# Tuning a helical minibinder against a DinB-like domain-containing protein

The starting design is an 81-residue minibinder that lays its first two helices, and the loop between them, against a DinB-like domain-containing protein. All structures and outcomes here come from computation rather than measurement.

Target: MHSIGAGTMFAFVVLTCNAHATFSDAVKDVPFDDLGKKPHDLPYSIWQLTEHTRIAQNDILEFCSNKNYKEKNWPADYWPKKNAPSNESEWKNSLQQIKDDLDAFIDLLKDDDADIYVPFEHGNGQNLMREALLIVDHTSYHTGEILIIRRLLGNWKKS

Starting binder: GKSFAEKFVEAAIDFLKHLLEMLRAAASSENGLSYKGVSRHVIVSVAQAVAKASKEFAKDEDLDEEIEEVEELLKEIMKFQ

Co-folded model of the target and the binder:
Amino acid sequence: MHSIGAGTMFAFVVLTCNAHATFSDAVKDVPFDDLGKKPHDLPYSIWQLTEHTRIAQNDILEFCSNKNYKEKNWPADYWPKKNAPSNESEWKNSLQQIKDDLDAFIDLLKDDDADIYVPFEHGNGQNLMREALLIVDHTSYHTGEILIIRRLLGNWKKS
Amino acid sequence: GKSFAEKFVEAAIDFLKHLLEMLRAAASSENGLSYKGVSRHVIVSVAQAVAKASKEFAKDEDLDEEIEEVEELLKEIMKFQ
């Protein structure tokens, strides 16, 4: 019973305030021509990191919401094939999907019938609490990489 | 009925207990597989955020005992930092 309240608590305090607010700032107003750049021979561009974040978050959401979940092939299925989006529409669509998938995941946490501590039957001991922590961990890690790239490119704004 | 603040803090206590269990299980595991993939840093950071929010919602509420429990749980969690 109290675990249902814990999911709502977690959703509002952790997923929206810490991980996603910072990520949203990091990808805001990036010049389109900078999305594919890799300064100082860094291994990934802003778009590659953003798209990787989208794919990983979507994978976690699918695992949590689909009993017939099928594992993707690591690492090939978790990274885009190109260094930059083909056009601004592709970039904006990736950002929109990240937002929509996070909202869907938050809805799972807020579900009064869900117990975030009970392992998924189709999993290997994972529960919703653990998967939410994984989203926070993974998104925060790559947000830091994006910010470093922006600072190196000189396109990280000041307030 | 219980206030929103009381419900929030009670949920936070249960949540922090589960985080502490995750940390203790990983520390004692010979196989090292119990929470692989989520860093201790993130678990500690989330615990700190939950404790901070609990204290803010408890402000001007009669929840001193509950907040004391939150702080004790956080202290135990911080030992894994």

The site is mostly hydrophobic. On binder helix 1, Phe8, Phe15, His18 and Met22 cover a strip that includes the target's Met9, Phe10, Tyr117, Met129 and Leu133. In the binder's loop, Val38 meets target Leu133 and Leu134, while Lys36 and Ser39 make backbone hydrogen bonds to target Arg130 and Asp137, respectively. Helix 2 adds Val42, Val46 and Val50.

Every mutation is in the binder, and each trial is compared with the baseline, meaning the best design so far.

## Trial 1

Consider methionine in place of Phe8 and alanine in place of Ser39. Relative to the baseline, predicted affinity is lowered.

Met8 still rests on target Met9, and Ala39 keeps the backbone bond to target Asp137, but binder Phe15 loses contact with Met9. Trading a rigid ring for a flexible chain may loosen that cluster, though either mutation could be responsible.

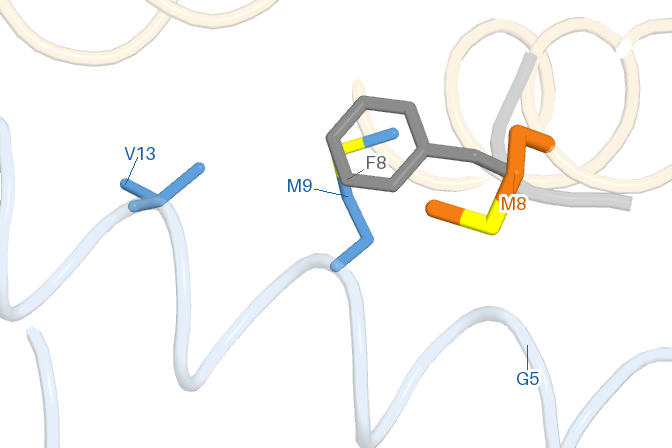
Methionine in place of Phe8 near target Gly5, Met9 and Val13, with the old side chain gray, the new one orange and target residues blue. Here and below, any dashes link polar atoms that lie close in one sampled model; only those that persist from model to model count as bonds in the text.

## Trial 2

For this binder, aspartate in place of His18 with asparagine in place of Val42 is predicted to hinder binding severely.

His18 lies against target Tyr117 and Met129, and Val42 against target Val136 and Asp137. The variant cannot be placed reliably. Plausibly, these strongly polar replacements cost too much to strip of water.

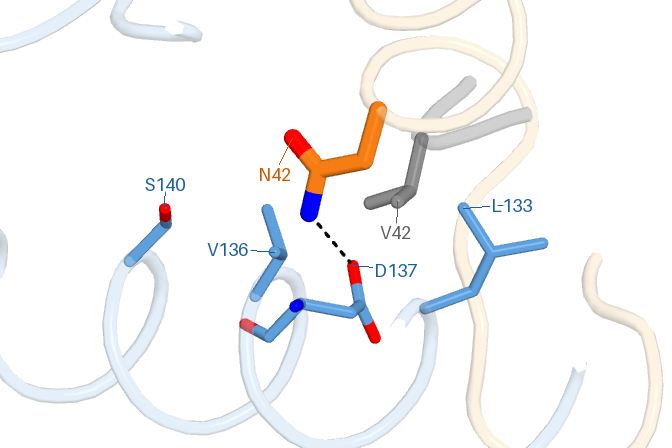
Asparagine in place of Val42, with target Leu133, Val136 and Asp137.

## Trial 3

The short version for proline in place of Ala25 and alanine in place of Ser54: likely no change in predicted binding.

Neither position holds a contact before or after. Elsewhere, binder Leu19 and Tyr35 gain packing while Val42 loses target Val136, with no net benefit. The baseline stays.

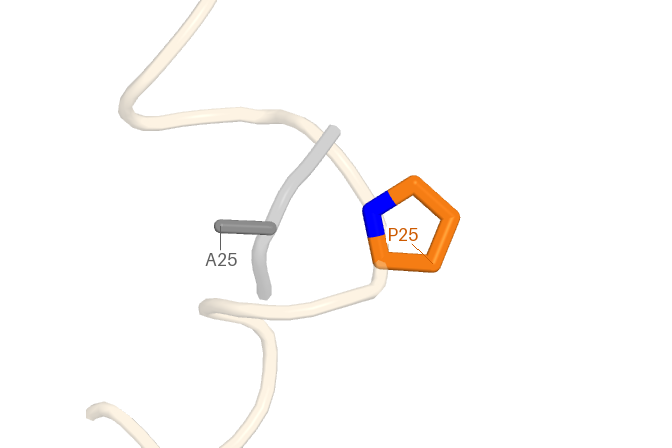
Proline in place of Ala25, with no target residue near enough to show.

## Trial 4

Take proline in place of Asp14 and valine in place of Phe15. Modelled affinity is about level with the baseline, so neither is kept.

Position 14 only grazes target Tyr117 either way. Val15 retains target Met9 and Phe10 and the backbone bond to Tyr117, but gives up the ring's packing on Ile116, Tyr117 and Met129. Binder Leu19 now reaches target Met129 and Leu133, which may compensate.

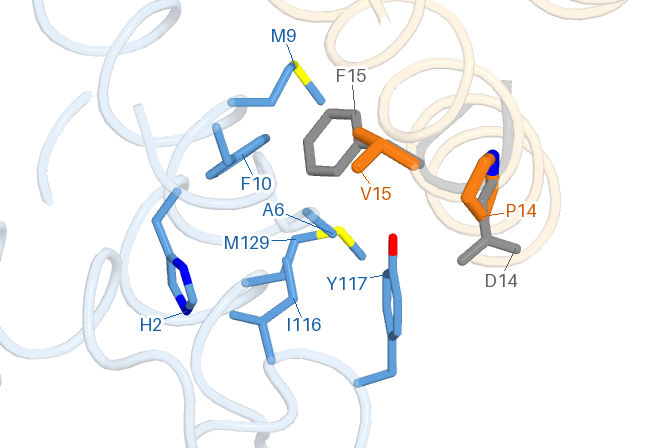
Valine in place of Phe15 and proline in place of Asp14, with target Met9, Phe10, Tyr117 and Met129.

## Trial 5

Valine in place of Ala12, together with tyrosine in place of Phe15, is expected to hinder binding greatly.

In the baseline, Ala12 just brushes target Met9, and Phe15 sits among largely nonpolar side chains. No dependable arrangement emerges for the variant. A buried hydroxyl without a partner, or crowding by the branched valine, could be the cause.

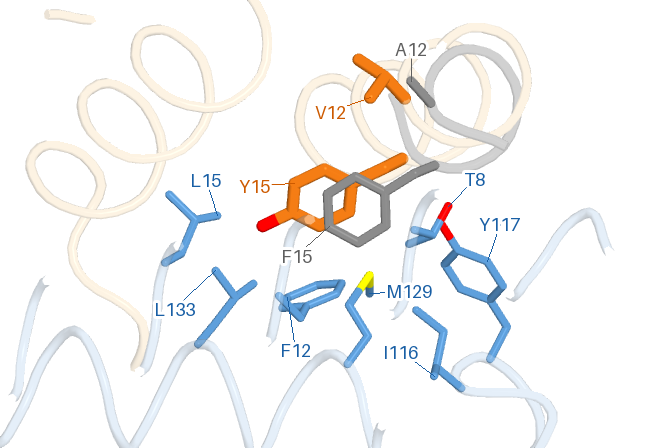
Tyrosine in place of Phe15 and valine in place of Ala12, with target Phe12, Ile116, Tyr117 and Met129.

## Trial 6

The short version for lysine in place of Ala12 and isoleucine in place of Met22: much worse predicted binding.

The variant's placement is too uncertain to read contacts from. Lysine would bring bulk and charge near target Met9, while isoleucine may lack the reach that lets Met22 lie on target Arg130 and Leu133.

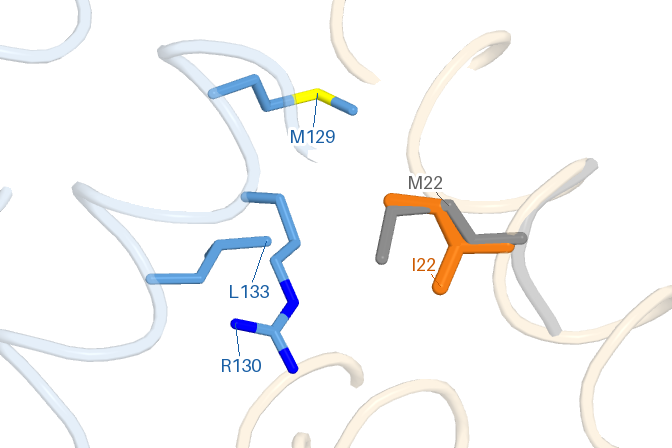
Isoleucine in place of Met22, overlaid on the baseline pose beside target Met129, Arg130 and Leu133.

## Trial 7

Consider histidine in place of Asp14 and leucine in place of His18. Computed affinity drops sharply.

His14 makes fuller contact with target Tyr117 than aspartate does, and Leu18 keeps Tyr117 but loses target Met129. Binder Phe15 also loses target Ile116 and its backbone bond to Tyr117, while binder Val50 leaves target Met9. The local gain seems to come with poorer seating overall.

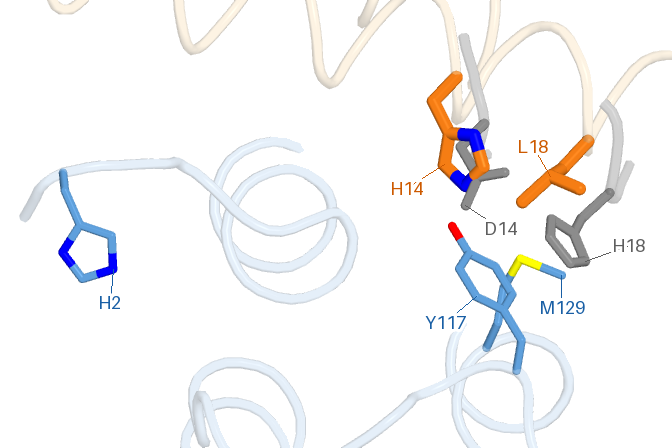
Leucine in place of His18 and histidine in place of Asp14, with target His2, Tyr117 and Met129.

## Trial 8

For this binder, serine in place of Ala26 with leucine in place of Met78 is predicted to be binding-neutral.

Neither position engages the target steadily in either design. A salt bridge appears between binder Lys36 and target Asp59, and binder Val38 picks up target Arg130, but extra contacts need not mean improvement. The starting design remains the baseline.

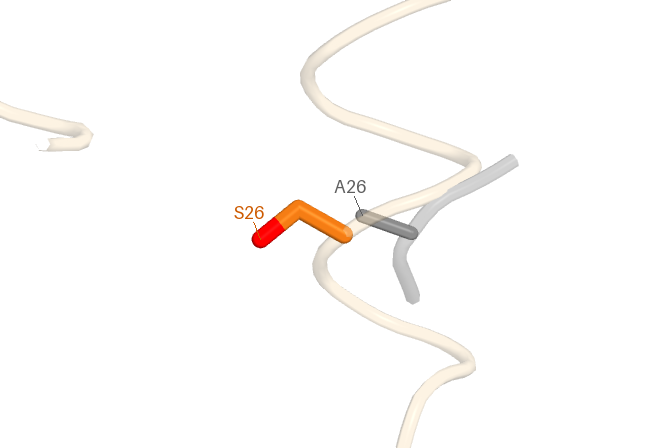
Serine in place of Ala26, with no target residue within drawing range.

## Trial 9

In brief, for isoleucine in place of Ala12 and tyrosine in place of Lys36: worse binding is expected.

Ile12, like alanine, only skims target Met9. Tyr36 loses lysine's backbone bond to target Arg130 and finds no lasting replacement. Binder Phe15 and Val50 suffer the same losses as in trial 7, suggesting a disturbance across the interface.

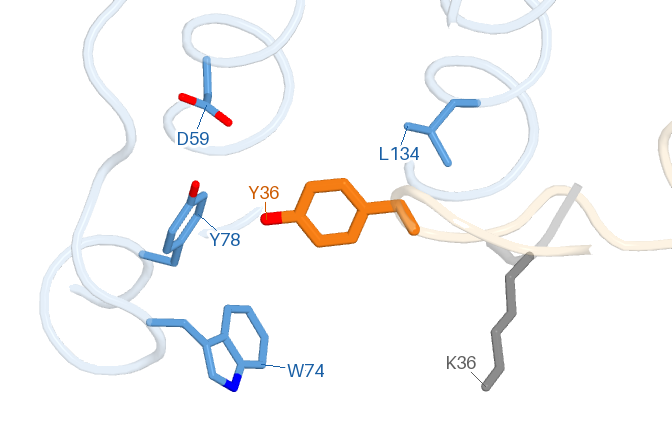
Tyrosine in place of Lys36, with the old binder overlaid on the new pose near target Asp59, Trp74, Tyr78 and Leu134.

## Trial 10

Take tryptophan in place of Ala11 and methionine in place of Ala12. Predicted affinity falls below the baseline's.

Both alanines touch the target only lightly. Trp11 spreads over target Ile4 through Gly7, and Met12 reaches target Thr8. However, binder Phe15 loses target Met9, Ile116 and the bond to Tyr117, so the added bulk may prop helix 1 out of position.

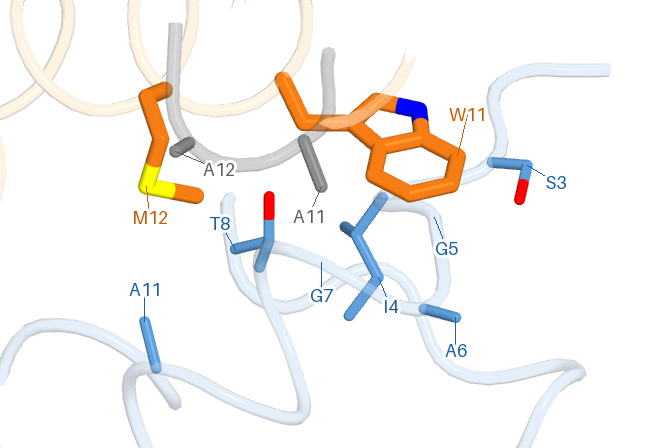
Tryptophan in place of Ala11 and methionine in place of Ala12, along target Ser3 through Thr8.

## Trial 11

For this binder, threonine in place of both Val42 and Val50 is predicted to help binding. This becomes the baseline.

Threonine has nearly valine's shape, with a hydroxyl replacing one methyl. Thr42 keeps the packing on target Val136 and Asp137 and adds a hydrogen bond to Asp137. Thr50 stays on target Met9, and binder Leu19 gains target Leu133. The new bond is a plausible explanation, though neither mutation is tested alone. Shape may matter too, since the asparagine of trial 2 is also polar.

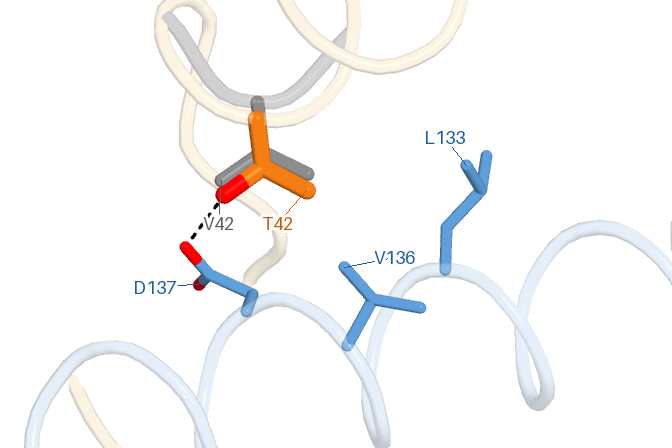
Threonine in place of Val42, with target Leu133, Val136 and Asp137.

## Trial 12

The short version for isoleucine in place of Ala12 and glutamate in place of Ser39: far weaker modelled binding.

In this baseline, Ser39 bonds to target Asp137 through both side chain and backbone. Glu39 keeps only the backbone bond and sets one acidic residue against another, which probably repels. Ile12 has no stable contact. The binder shifts, picking up other contacts while its Phe4 and Lys7 leave target Ile4 and its Phe8 leaves target Met9.

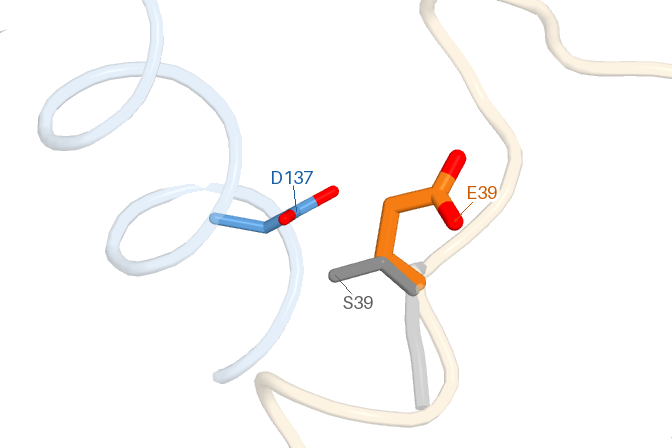
Glutamate in place of Ser39, beside target Asp137.

## Trial 13

Consider leucine in place of Met22 and tyrosine in place of Val46. Expected affinity is lowered.

Met22 sits on target Met129 and Leu133, which Leu22 hardly reaches. Tyr46 keeps target Leu133 and trades Phe10 for Val13, Val14, Cys17 and Val136. Meanwhile binder Leu19 loses Leu133 and binder Thr42 loses Val136, so the large ring may be displacing its neighbours.

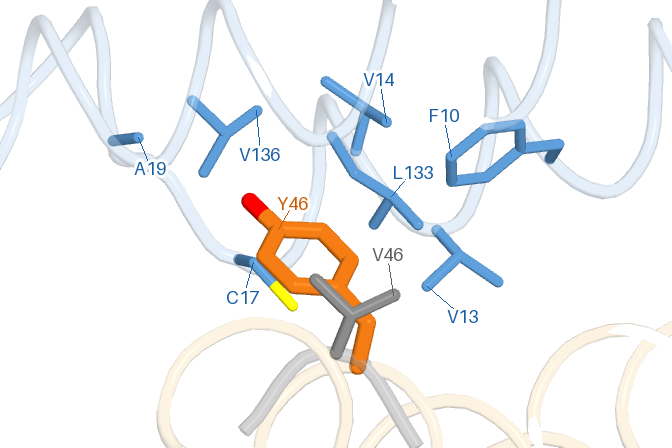
Tyrosine in place of Val46, with target Phe10, Val13, Cys17, Leu133 and Val136.

## Trial 14

Leucine in place of Phe4, paired with glutamine in place of Lys7, is computed to help binding. Both join the threonines in the baseline.

The old residues both lean on target Ile4. Leu4 keeps that contact and adds target Met1, while Gln7 lies against target Ser3 and hydrogen-bonds to the backbone of Ile4. Loops often leave backbone groups available to an amide, so the pair may hold the target's N-terminal stretch better.

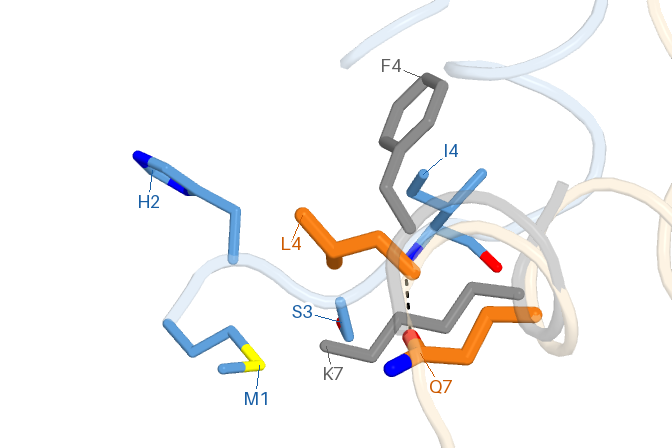
Glutamine in place of Lys7 and leucine in place of Phe4, with target Met1 through Ile4.

## Trial 15

In brief, for lysine in place of Val38 and methionine in place of Phe57: predicted binding is much worse.

Val38's packing on target Leu133 and Leu134 gives way to a positive charge near target Arg130, and binder Lys36 loses its backbone bond to that arginine. Met57 also drops the ring's contact with target Phe12. Repulsion and lost hydrophobic burial may both contribute.

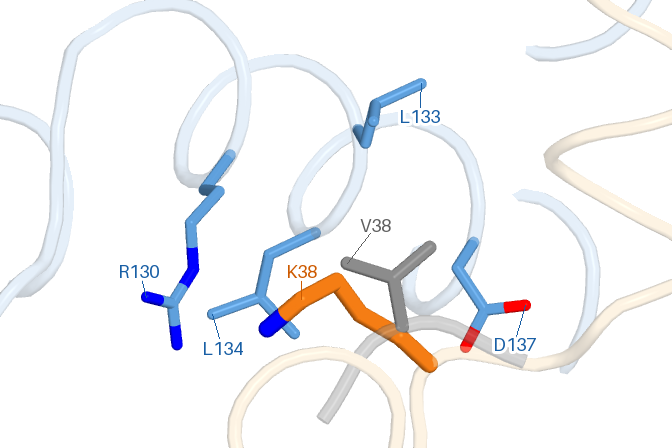
Lysine in place of Val38, with target Arg130, Leu133, Leu134 and Asp137.

## Trial 16

Take leucine in place of Ala11 and glutamate in place of Asp14. Relative to the baseline, modelled affinity is reduced.

Leu11 adds target Ile4 and Ala6 to alanine's Gly5 and Met9, and Glu14 settles onto target Tyr117, which aspartate only grazes. Yet binder Phe15 loses its backbone bond to Tyr117, binder Ala12 loses Met9, and binder Val46 loses target Phe10. Larger side chains again seem to unseat helix 1.

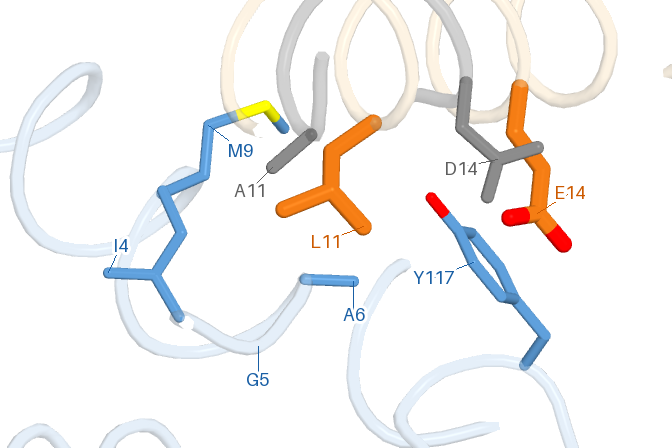
Leucine in place of Ala11 and glutamate in place of Asp14, with target Ile4, Gly5, Ala6, Met9 and Tyr117.

## What the predictions favor

The best design comes from trial 14. It carries Leu4, Gln7, Thr42 and Thr50, and is predicted to bind far better than the start.

Final binder: GKSLAEQFVEAAIDFLKHLLEMLRAAASSENGLSYKGVSRHTIVSVAQATAKASKEFAKDEDLDEEIEEVEELLKEIMKFQ

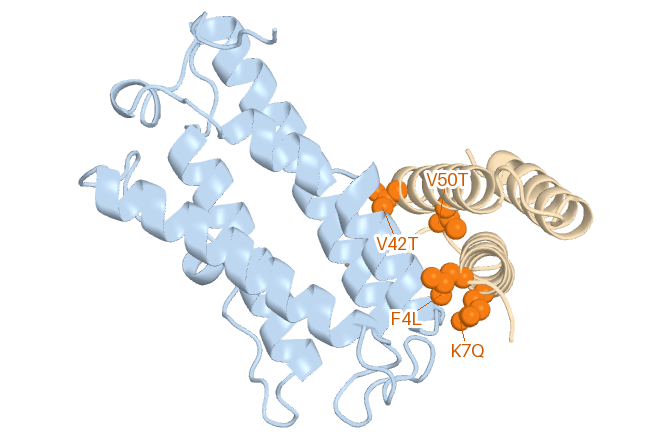
The final complex, with the target pale blue, the binder pale orange and side chains that differ from the start as orange spheres.

Because mutations come in pairs, preferences at single positions are inferences. The predictions favor a largely hydrophobic binder face, with Phe8, Phe15, His18, Leu19, Met22, Val38, Val46 and Phe57 covering the target's Met9, Phe10, Phe12, Tyr117, Met129, Leu133 and Leu134. Valine is tolerated at binder position 15, at least alongside Pro14.

Around that face, they favor neutral hydrogen-bonding side chains: binder Ser39 and Thr42 for target Asp137, and Gln7, accompanied by the nonpolar Leu4, for the target's N-terminal loop. They also favor preserving the backbone bonds from binder Phe15 and Lys36, with the latter's side chain pairing with target Glu71.

They disfavor enlarging binder Ala11 or Ala12, replacing His18 or Met22, putting tyrosine at 15 or 46, and placing like charges beside target Arg130 or Asp137. Filling more space tends not to pay when it costs neighbouring residues their contacts.